The target is a type II toxin-antitoxin system RelE/ParE family toxin from Actinomadura, possibly a single domain of it.

Target sequence: MGGGGPTGGDVPRGGHALPARGNRVKIEWSPAAKRSAARFMRDQDGMCRLVAAIDRLADDPRPPDAFIRGEYHRLRIGPYRVMYLIQDQLITIDHVDRIADQGE

Starting nanobody, numbered sequentially along the chain: QVQLQESGGGSVQAGGSLRLSCVASGSGRIVLDVDWYRQAPGKQRELVAGITISGRTNYGDFVKGRFTISRDNAKNTVYLQMDSLKPEDTAVYYCAAIFLISFDSSGTYWGHGTQVTVSS

Structure prediction before any mutation:
């Protein structure tokens, strides 16, 4: 059957309701970040860890292992580096690169 | 394609425990959020528990600390530990997972359900 549940009916997508705890910020991905990250989708394990780490930024936008360069925050997740900006209650993911032992 | 398979259902006496598993297979996609729902005859389907890709959890009010959701990303498996079971917990339990198709889109997939029966 199509995209419905086992009975054929739709279940509201909001079944995973987050309690409003006050300090969780919104995460948005820029078009450039989506394109840069898409290159690495074959690394399923690495991308899972990357997406999980980015999700945690909503609860902790400034983890101690993030570096600040100018206006950008940079976080390493395995072989990847994520560049992001923090503006009020919004984190914007700007770019994703793979470090991959290169000097370039 | 992606498939979700529930297991671990069965019959127990009130006060007993069960551990449900939801295994994602058919690979190539990142599993984001996974929820457990349940539906008893004549009742609406309701959220039991959910877990995000980062491990943040939430529970339906009726759970009252009796159930624990967890995930093991190495096995692509999400568990629902159900303790202190009551006859009111009798239902078909379904897992539902959101998969990342691309960074612009996601899809929701459902398992077939597993029966849990709790007798007095």
């Amino acid at each position: 059957m199509g995209g419905g549940g086992p009975t054929g009916g739709d279940v509201p997508r909001g079944g995973h309701a987050l309690p409003a705890r006050g300090n969780r910020v919104k995460i948005e991905w820029s078009p450039a970040a989506k394109r840069s990250a898409a290159r690495f989708m074959r690394d399923q394990d690495g991308m899972c860890r990357l997406v999980a780490a980015i999700d945690r930024l909503a609860d902790d936008p400034r983890p101690p292992d993030a570096f600040i360069r100018g206006e950008y925050h940079r976080l390493r997740i395995g072989p990847y580096r994520v560049m992001y900006l923090i503006q009020d209650q919004l984190i914007t993911i700007d770019h994703v690169d793979r470090i991959a032992d290169q000097g370039e | 394609q992606v498939q979700l398979q529930e297991s671990g259902g069965g019959s127990v006496q009130a006060g007993g425990s069960l551990r449900l598993s939801c295994v994602a297979s058919g690979s190539g996609r990142i599993v984001l959020d996974v929820d457990w729902y349940r539906q008893a005859p004549g009742k609406q389907r309701e959220l039991v528990a959910g877990i995000t890709i980062s491990g943040r959890t939430n529970y339906g009010d009726f759970v009252k600390g009796r159930f624990t959701i967890s995930r093991d990303n190495a096995k692509n498996t999400v568990y629902l530990q159900m303790d202190s079971l009551k006859p009111e917990d009798t239902a078909v339990y379904y897992c539902a997972a959101i998969f990342l198709i691309s960074f612009d889109s996601s899809g929701t997939y459902w398992g077939h359900g597993t029966q849990v029966t709790v007798s007095s």

All structures and binding outcomes here come from prediction, and none has been measured.

The first variant, D33Y+I51N, ranks worse than the starting nanobody, which serves as the reference. Binder D33 in CDR1 only grazes target H16, and I51 in CDR2 has no lasting target contact. With both replaced, the binder cannot be placed reliably, so contacts cannot tell the two edits apart.

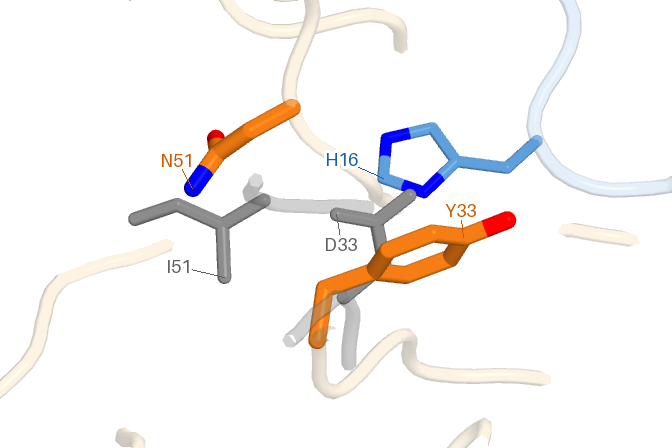
D33Y+I51N near target H16, overlaid on the reference pose, with old side chains gray, new ones orange and target residues blue. In every panel, a dashed line is a polar contact in that particular model; the text counts only contacts that most of the models share.

G50N leaves predicted binding about the same. The CDR2 glycine has no regular partner, and the asparagine only brushes target L18 in a shifted pose, apparently too little to matter.

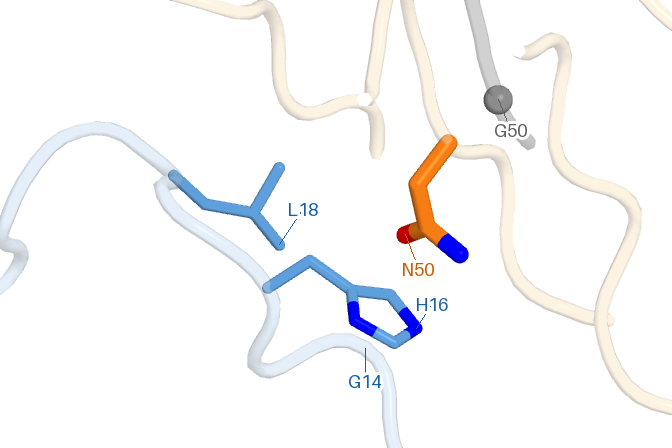
G50N with target G14, H16 and L18.

With I51Q, predicted affinity falls. A polar residue here again leaves the pose uncertain, this time without a second edit. Since binder I51 does not steadily touch the target, its hydrophobic side chain may instead support the nanobody's fold beneath CDR2.

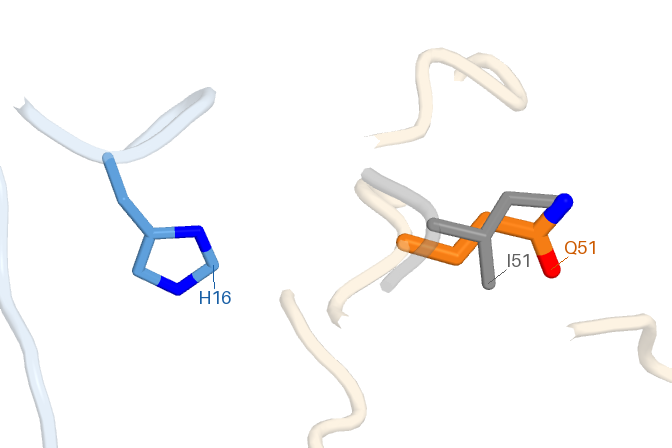
I51Q near target H16, overlaid on the reference pose.

R29F+R56K improves predicted binding and becomes the reference. In CDR1, R29 only skims target Q44, whereas F29 hydrogen bonds to it through the backbone. In CDR2, R56 forms a salt bridge with target D59 but lies against the like-charged target R24; K56 only lightly touches these two and target R21. The pose shifts, bringing binder framework N73 against target C48. Better seating of CDR1 or less charge repulsion could explain the gain, but neither edit is isolated.

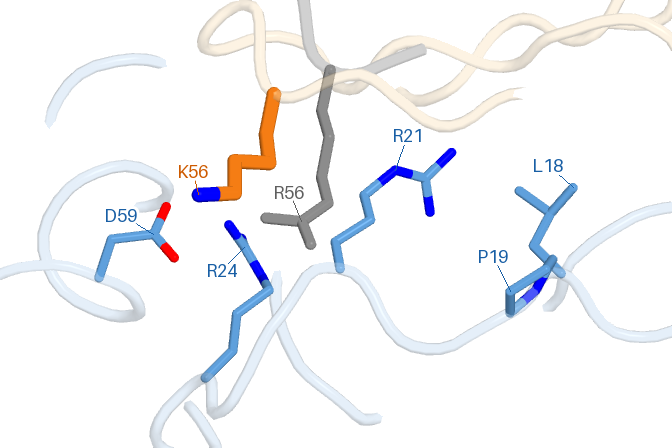
R56K with target R21, R24 and D59.

For T57Y+I98V, predicted binding is essentially unchanged. CDR2 position 57 stays clear of the target with either side chain. In CDR3, the shorter valine gives up the contact of I98 with target V11 as the pose moves, suggesting that this contact is dispensable.

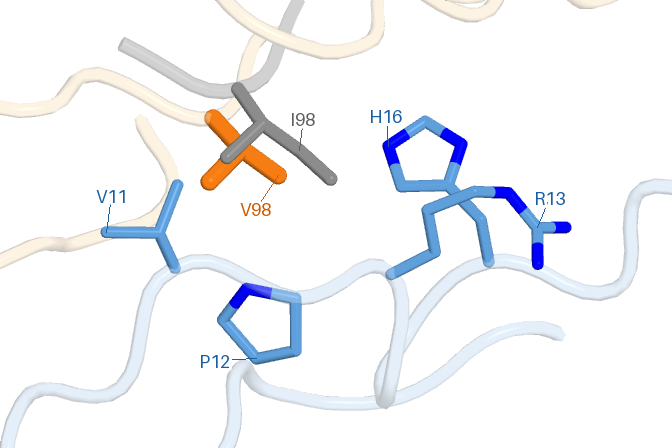
I98V with target V11, P12, R13 and H16.

K56N ranks level with the reference. Asparagine replaces the lysine's faint contacts with a hydrogen bond to target D59, and in the altered pose binder N58 bonds to the backbone of target G15. The new bonds bring no net gain, perhaps because exposed polar groups are served as well by water.

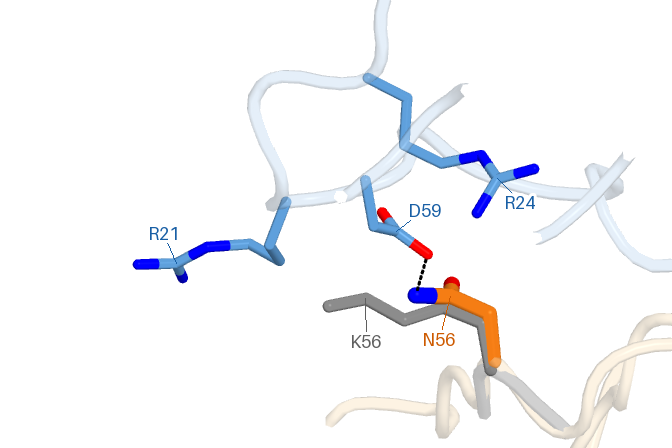
K56N with target R21, R24 and D59.

S54E is expected to hurt. Binder S54 in CDR2 rests against target helix residues A52, D55 and R56 and hydrogen bonds to D55. With glutamate, no dependable pose emerges. A longer, negative side chain probably crowds this spot and repels the aspartate that serine engages.

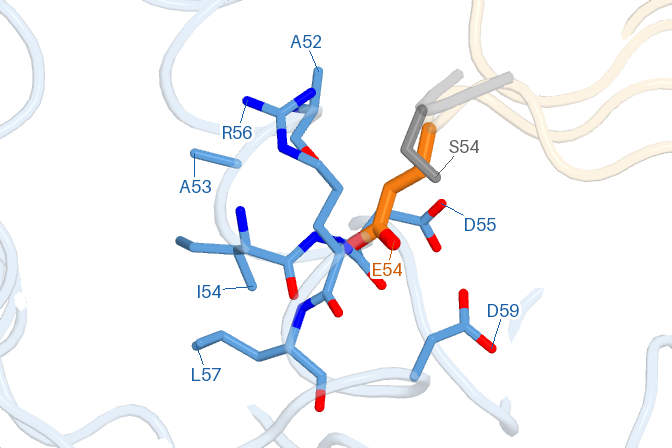
S54E with target A52, D55, R56 and D59, overlaid on the reference pose.

G50I has little predicted effect. Unlike glycine, isoleucine leans on target L18, a reasonable hydrophobic match. The binder also moves, adding a salt bridge from its D35 to target R13 and a contact from its F103 to target M47. These additions do not explain the flat result.

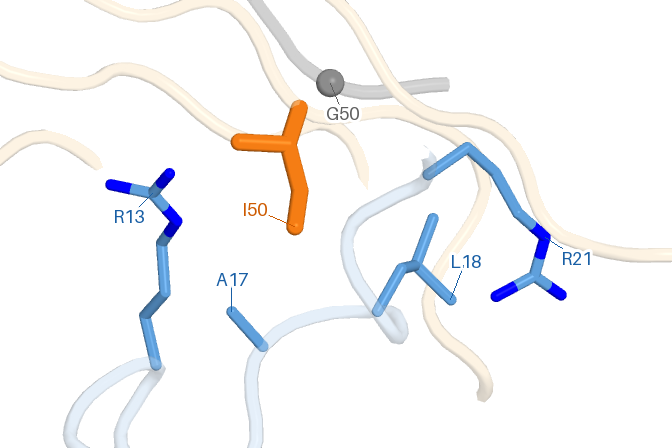
G50I with target R13, A17, L18 and R21.

Predicted affinity also holds steady with K56H+L100E. Histidine lies against target R24, which lysine only grazes, while in CDR3 the glutamate loses the contact of L100 with target P6. The pose changes, and unless the edits cancel, neither position seems demanding in this reference.

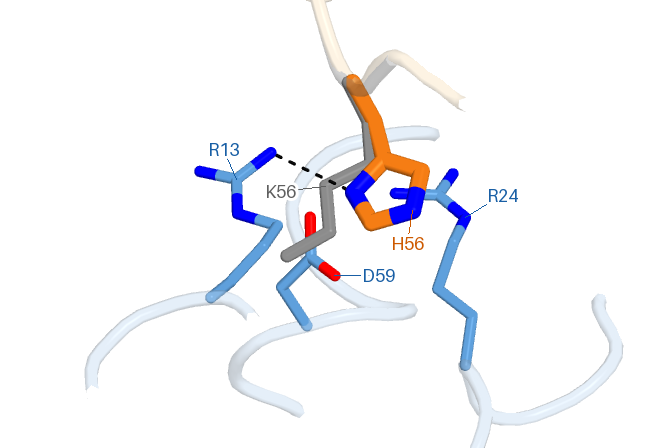
K56H with target R13, R24 and D59, with the old binder overlaid on the new pose.

I98K+F99I ranks better and is carried forward as the reference. The lysine drops the contact of I98 with target V11, and position 99 has no steady partner before or after. In the shifted pose, binder F103 gains target M47. The benefit may be indirect, through the shape of CDR3, and cannot be assigned to either edit.

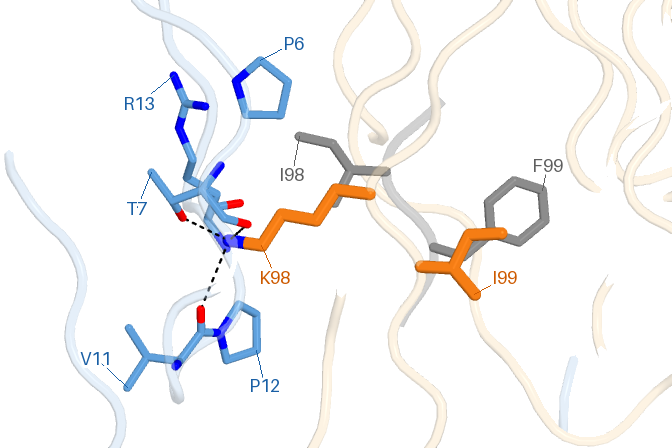
I98K+F99I with target P6, V11, P12 and R13.

With G28I, predicted affinity rises, and the variant takes over as the reference. The CDR1 glycine offers only a backbone hydrogen bond to target Q44. In an adjusted pose, isoleucine instead sets its side chain against target M41 and Q44, plausibly covering nonpolar surface that glycine cannot.

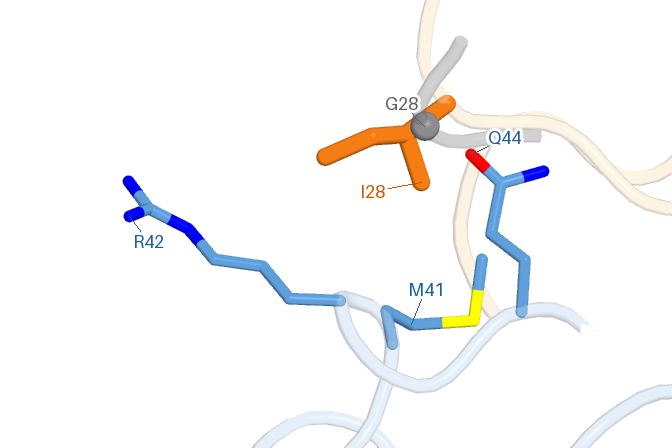
G28I with target M41, R42 and Q44.

I53L+S102N sharply reduces predicted binding. Binder I53 in CDR2 fits against target helix residues C48, V51, A52 and D55; leucine keeps all but D55. In CDR3, position 102 trades a glancing contact with target M41 for one with K34. As the pose shifts, binder T52 and S54 lose their hydrogen bonds to target D55 and I28 leaves target Q44, although binder N76 now bonds to Q44. Loss of the grip on D55 is a likely cause, but either edit could trigger it.

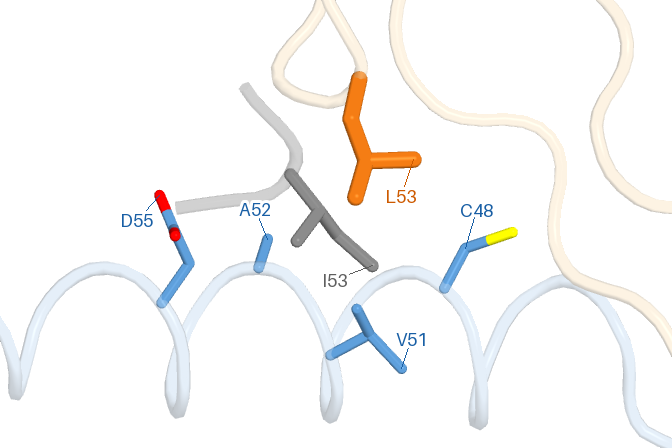
I53L with target C48, V51, A52 and D55.

The predicted effect of G50K+F103Y is negative. Binder F103 in CDR3 occupies a largely hydrophobic patch of target W29, K34, A37, M41, M47 and V51. Tyrosine, in a changed pose, touches only K34, R35 and A38, suggesting that its hydroxyl suits the patch poorly. K50 also loses the glycine's slight contact with target R21, and its charge may share the blame.

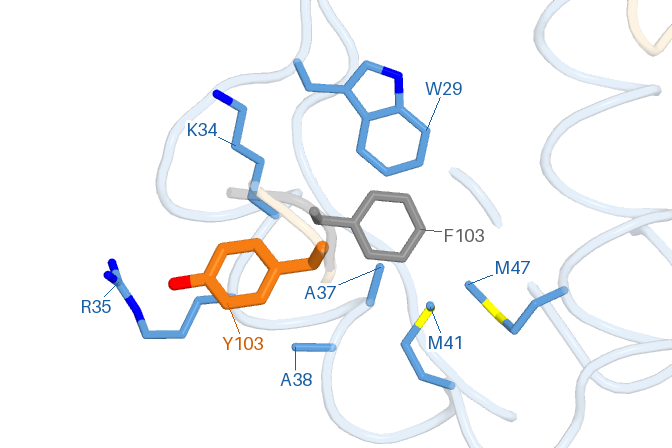
F103Y with target W29, K34, R35, A38, M41 and M47.

L100M is expected to help and becomes the reference. The leucine just reaches target M41, while methionine has no consistent target contact. CDR1, however, resettles: binder F29 gains target M41 and M47, I30 exchanges M41 for target V51, and I28 leaves M41 and Q44. The gain may come from this repacking, though the contacts do not show how methionine causes it.

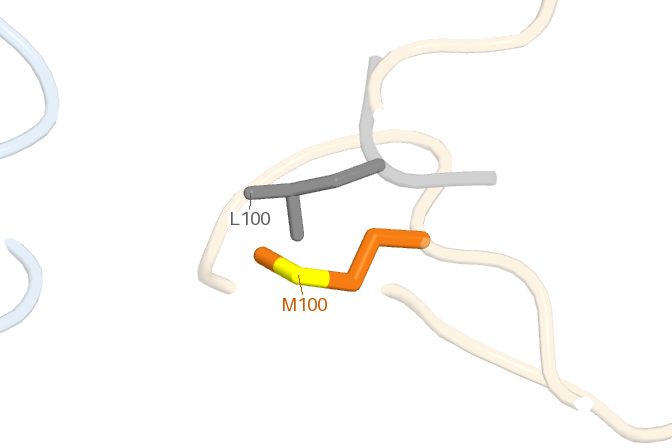
L100M, with no target residue near enough to be drawn.

F29D ranks far worse. Binder F29 lies against target M41 and M47 and makes a backbone hydrogen bond to Q44; aspartate keeps only a faint touch on Q44. The pose slips, breaking the salt bridge from binder D33 to target R21. Binder S54 leaves target A52, and F103 trades target A38 for V51. A small charged group is probably a poor substitute for an aromatic ring beside two methionines.

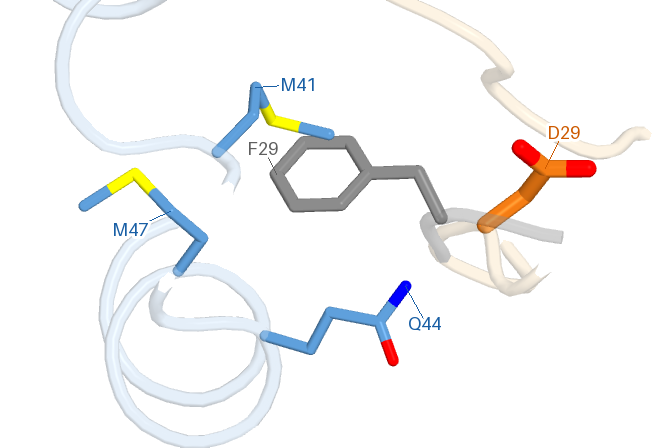
F29D with target M41, Q44 and M47.

Predicted affinity falls steeply with T52P. Binder T52 in CDR2 rests on target R21 and hydrogen bonds to D55, and proline does neither. In the displaced pose, binder D35 loses its salt bridge to target R21 and F29 leaves target M47. New contact between binder I53 and target C48, and separation of binder D33 from the like-charged target D55, do not compensate. Proline has no hydrogen bond donor and may also distort the loop.

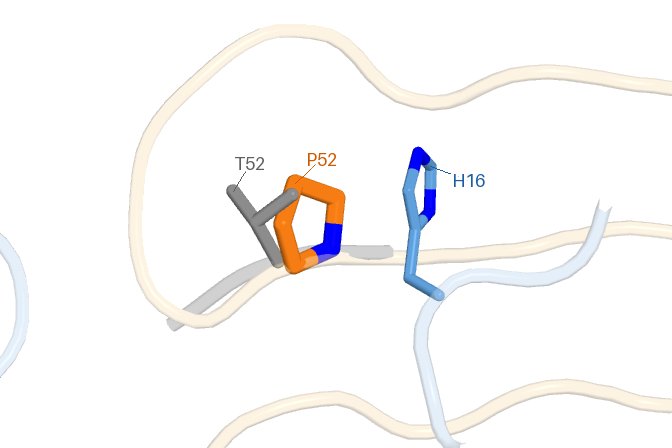
T52P near target H16, with the old binder overlaid on the new pose.

T52H+I53N has a strongly negative predicted effect. The edits replace both T52, the partner of target R21 and D55, and I53, which lies along target V51, A52 and D55. No trustworthy pose remains. Histidine may be too bulky and asparagine too polar for this helix face, but their effects are not separated.

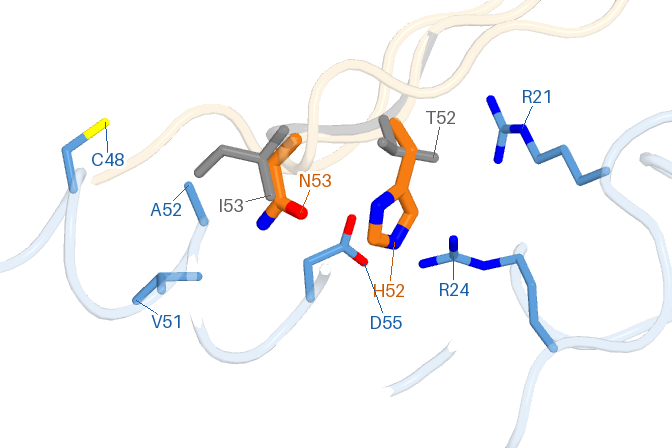
T52H+I53N with target R21, V51, A52 and D55, overlaid on the reference pose.

With K56R+S102I, predicted binding is greatly reduced. In this reference, K56 forms a salt bridge with target D59 close to target R24. Arginine keeps the bridge but presses against the like-charged R24, while position 102 only grazes target M41 with either side chain. As the pose moves, binder F29 loses target M41 and M47, and I30 loses target V51. Binder I28 and I30 take up M41, and I53 gains target C48. Charge repulsion or a disturbed CDR3 could each underlie the loss.

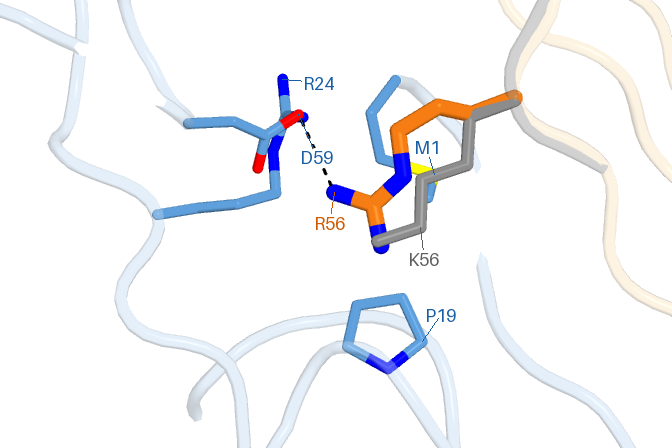
K56R with target P19, R24 and D59, with the old binder overlaid on the new pose.

The best design overall carries G28I+R29F+R56K+I98K+F99I+L100M. It ranks far better than the start, and its interface is predicted with confidence.

Final nanobody: QVQLQESGGGSVQAGGSLRLSCVASGSIFIVLDVDWYRQAPGKQRELVAGITISGKTNYGDFVKGRFTISRDNAKNTVYLQMDSLKPEDTAVYYCAAKIMISFDSSGTYWGHGTQVTVSS

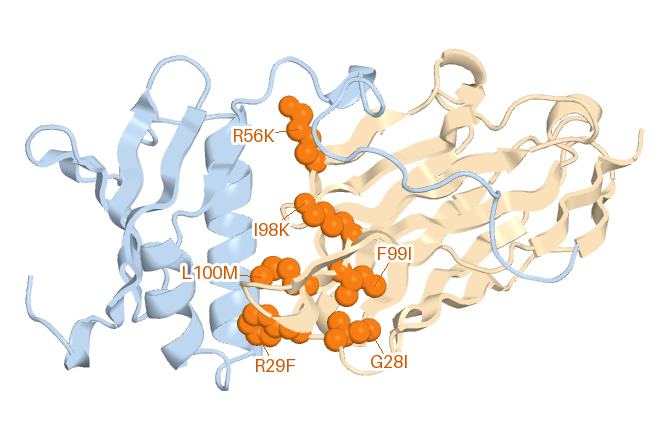
The whole final complex, with the target pale blue, the binder pale orange and side chains that differ from the start as orange spheres.

Against this target, the predictions favor hydrophobic coverage of the patch around target M41, M47 and V51. Binder F29 lies on the methionines and holds target Q44 through its backbone, I30 covers M47 and V51, and F103 extends the contact to target W29, K34, A37 and A38. Phenylalanine is favored at both aromatic positions: aspartate at 29 is very costly, and tyrosine at 103 is suspect, though tested only in a pair.

Along the target helix, the predictions favor small hydroxyl side chains at binder 52 and 54, hydrogen bonding to target D55, with isoleucine between them against V51 and A52. Proline at 52, glutamate at 54 and polar residues at 51 are best avoided. Pairs that replace binder I53 or S102, or restore arginine at 56, also rank much worse, although no single edit can be blamed.

Around this core, binder D33 and D35 form salt bridges with target R21, D35 also with target R13, and K56 with target D59. Framework Y37, R45 and W110 cover the target loop at P6 and V11. The favored edits at binder 28 and 98 to 100 have no steady target contact in the final model, so their predicted value may lie in how they position the loops that do.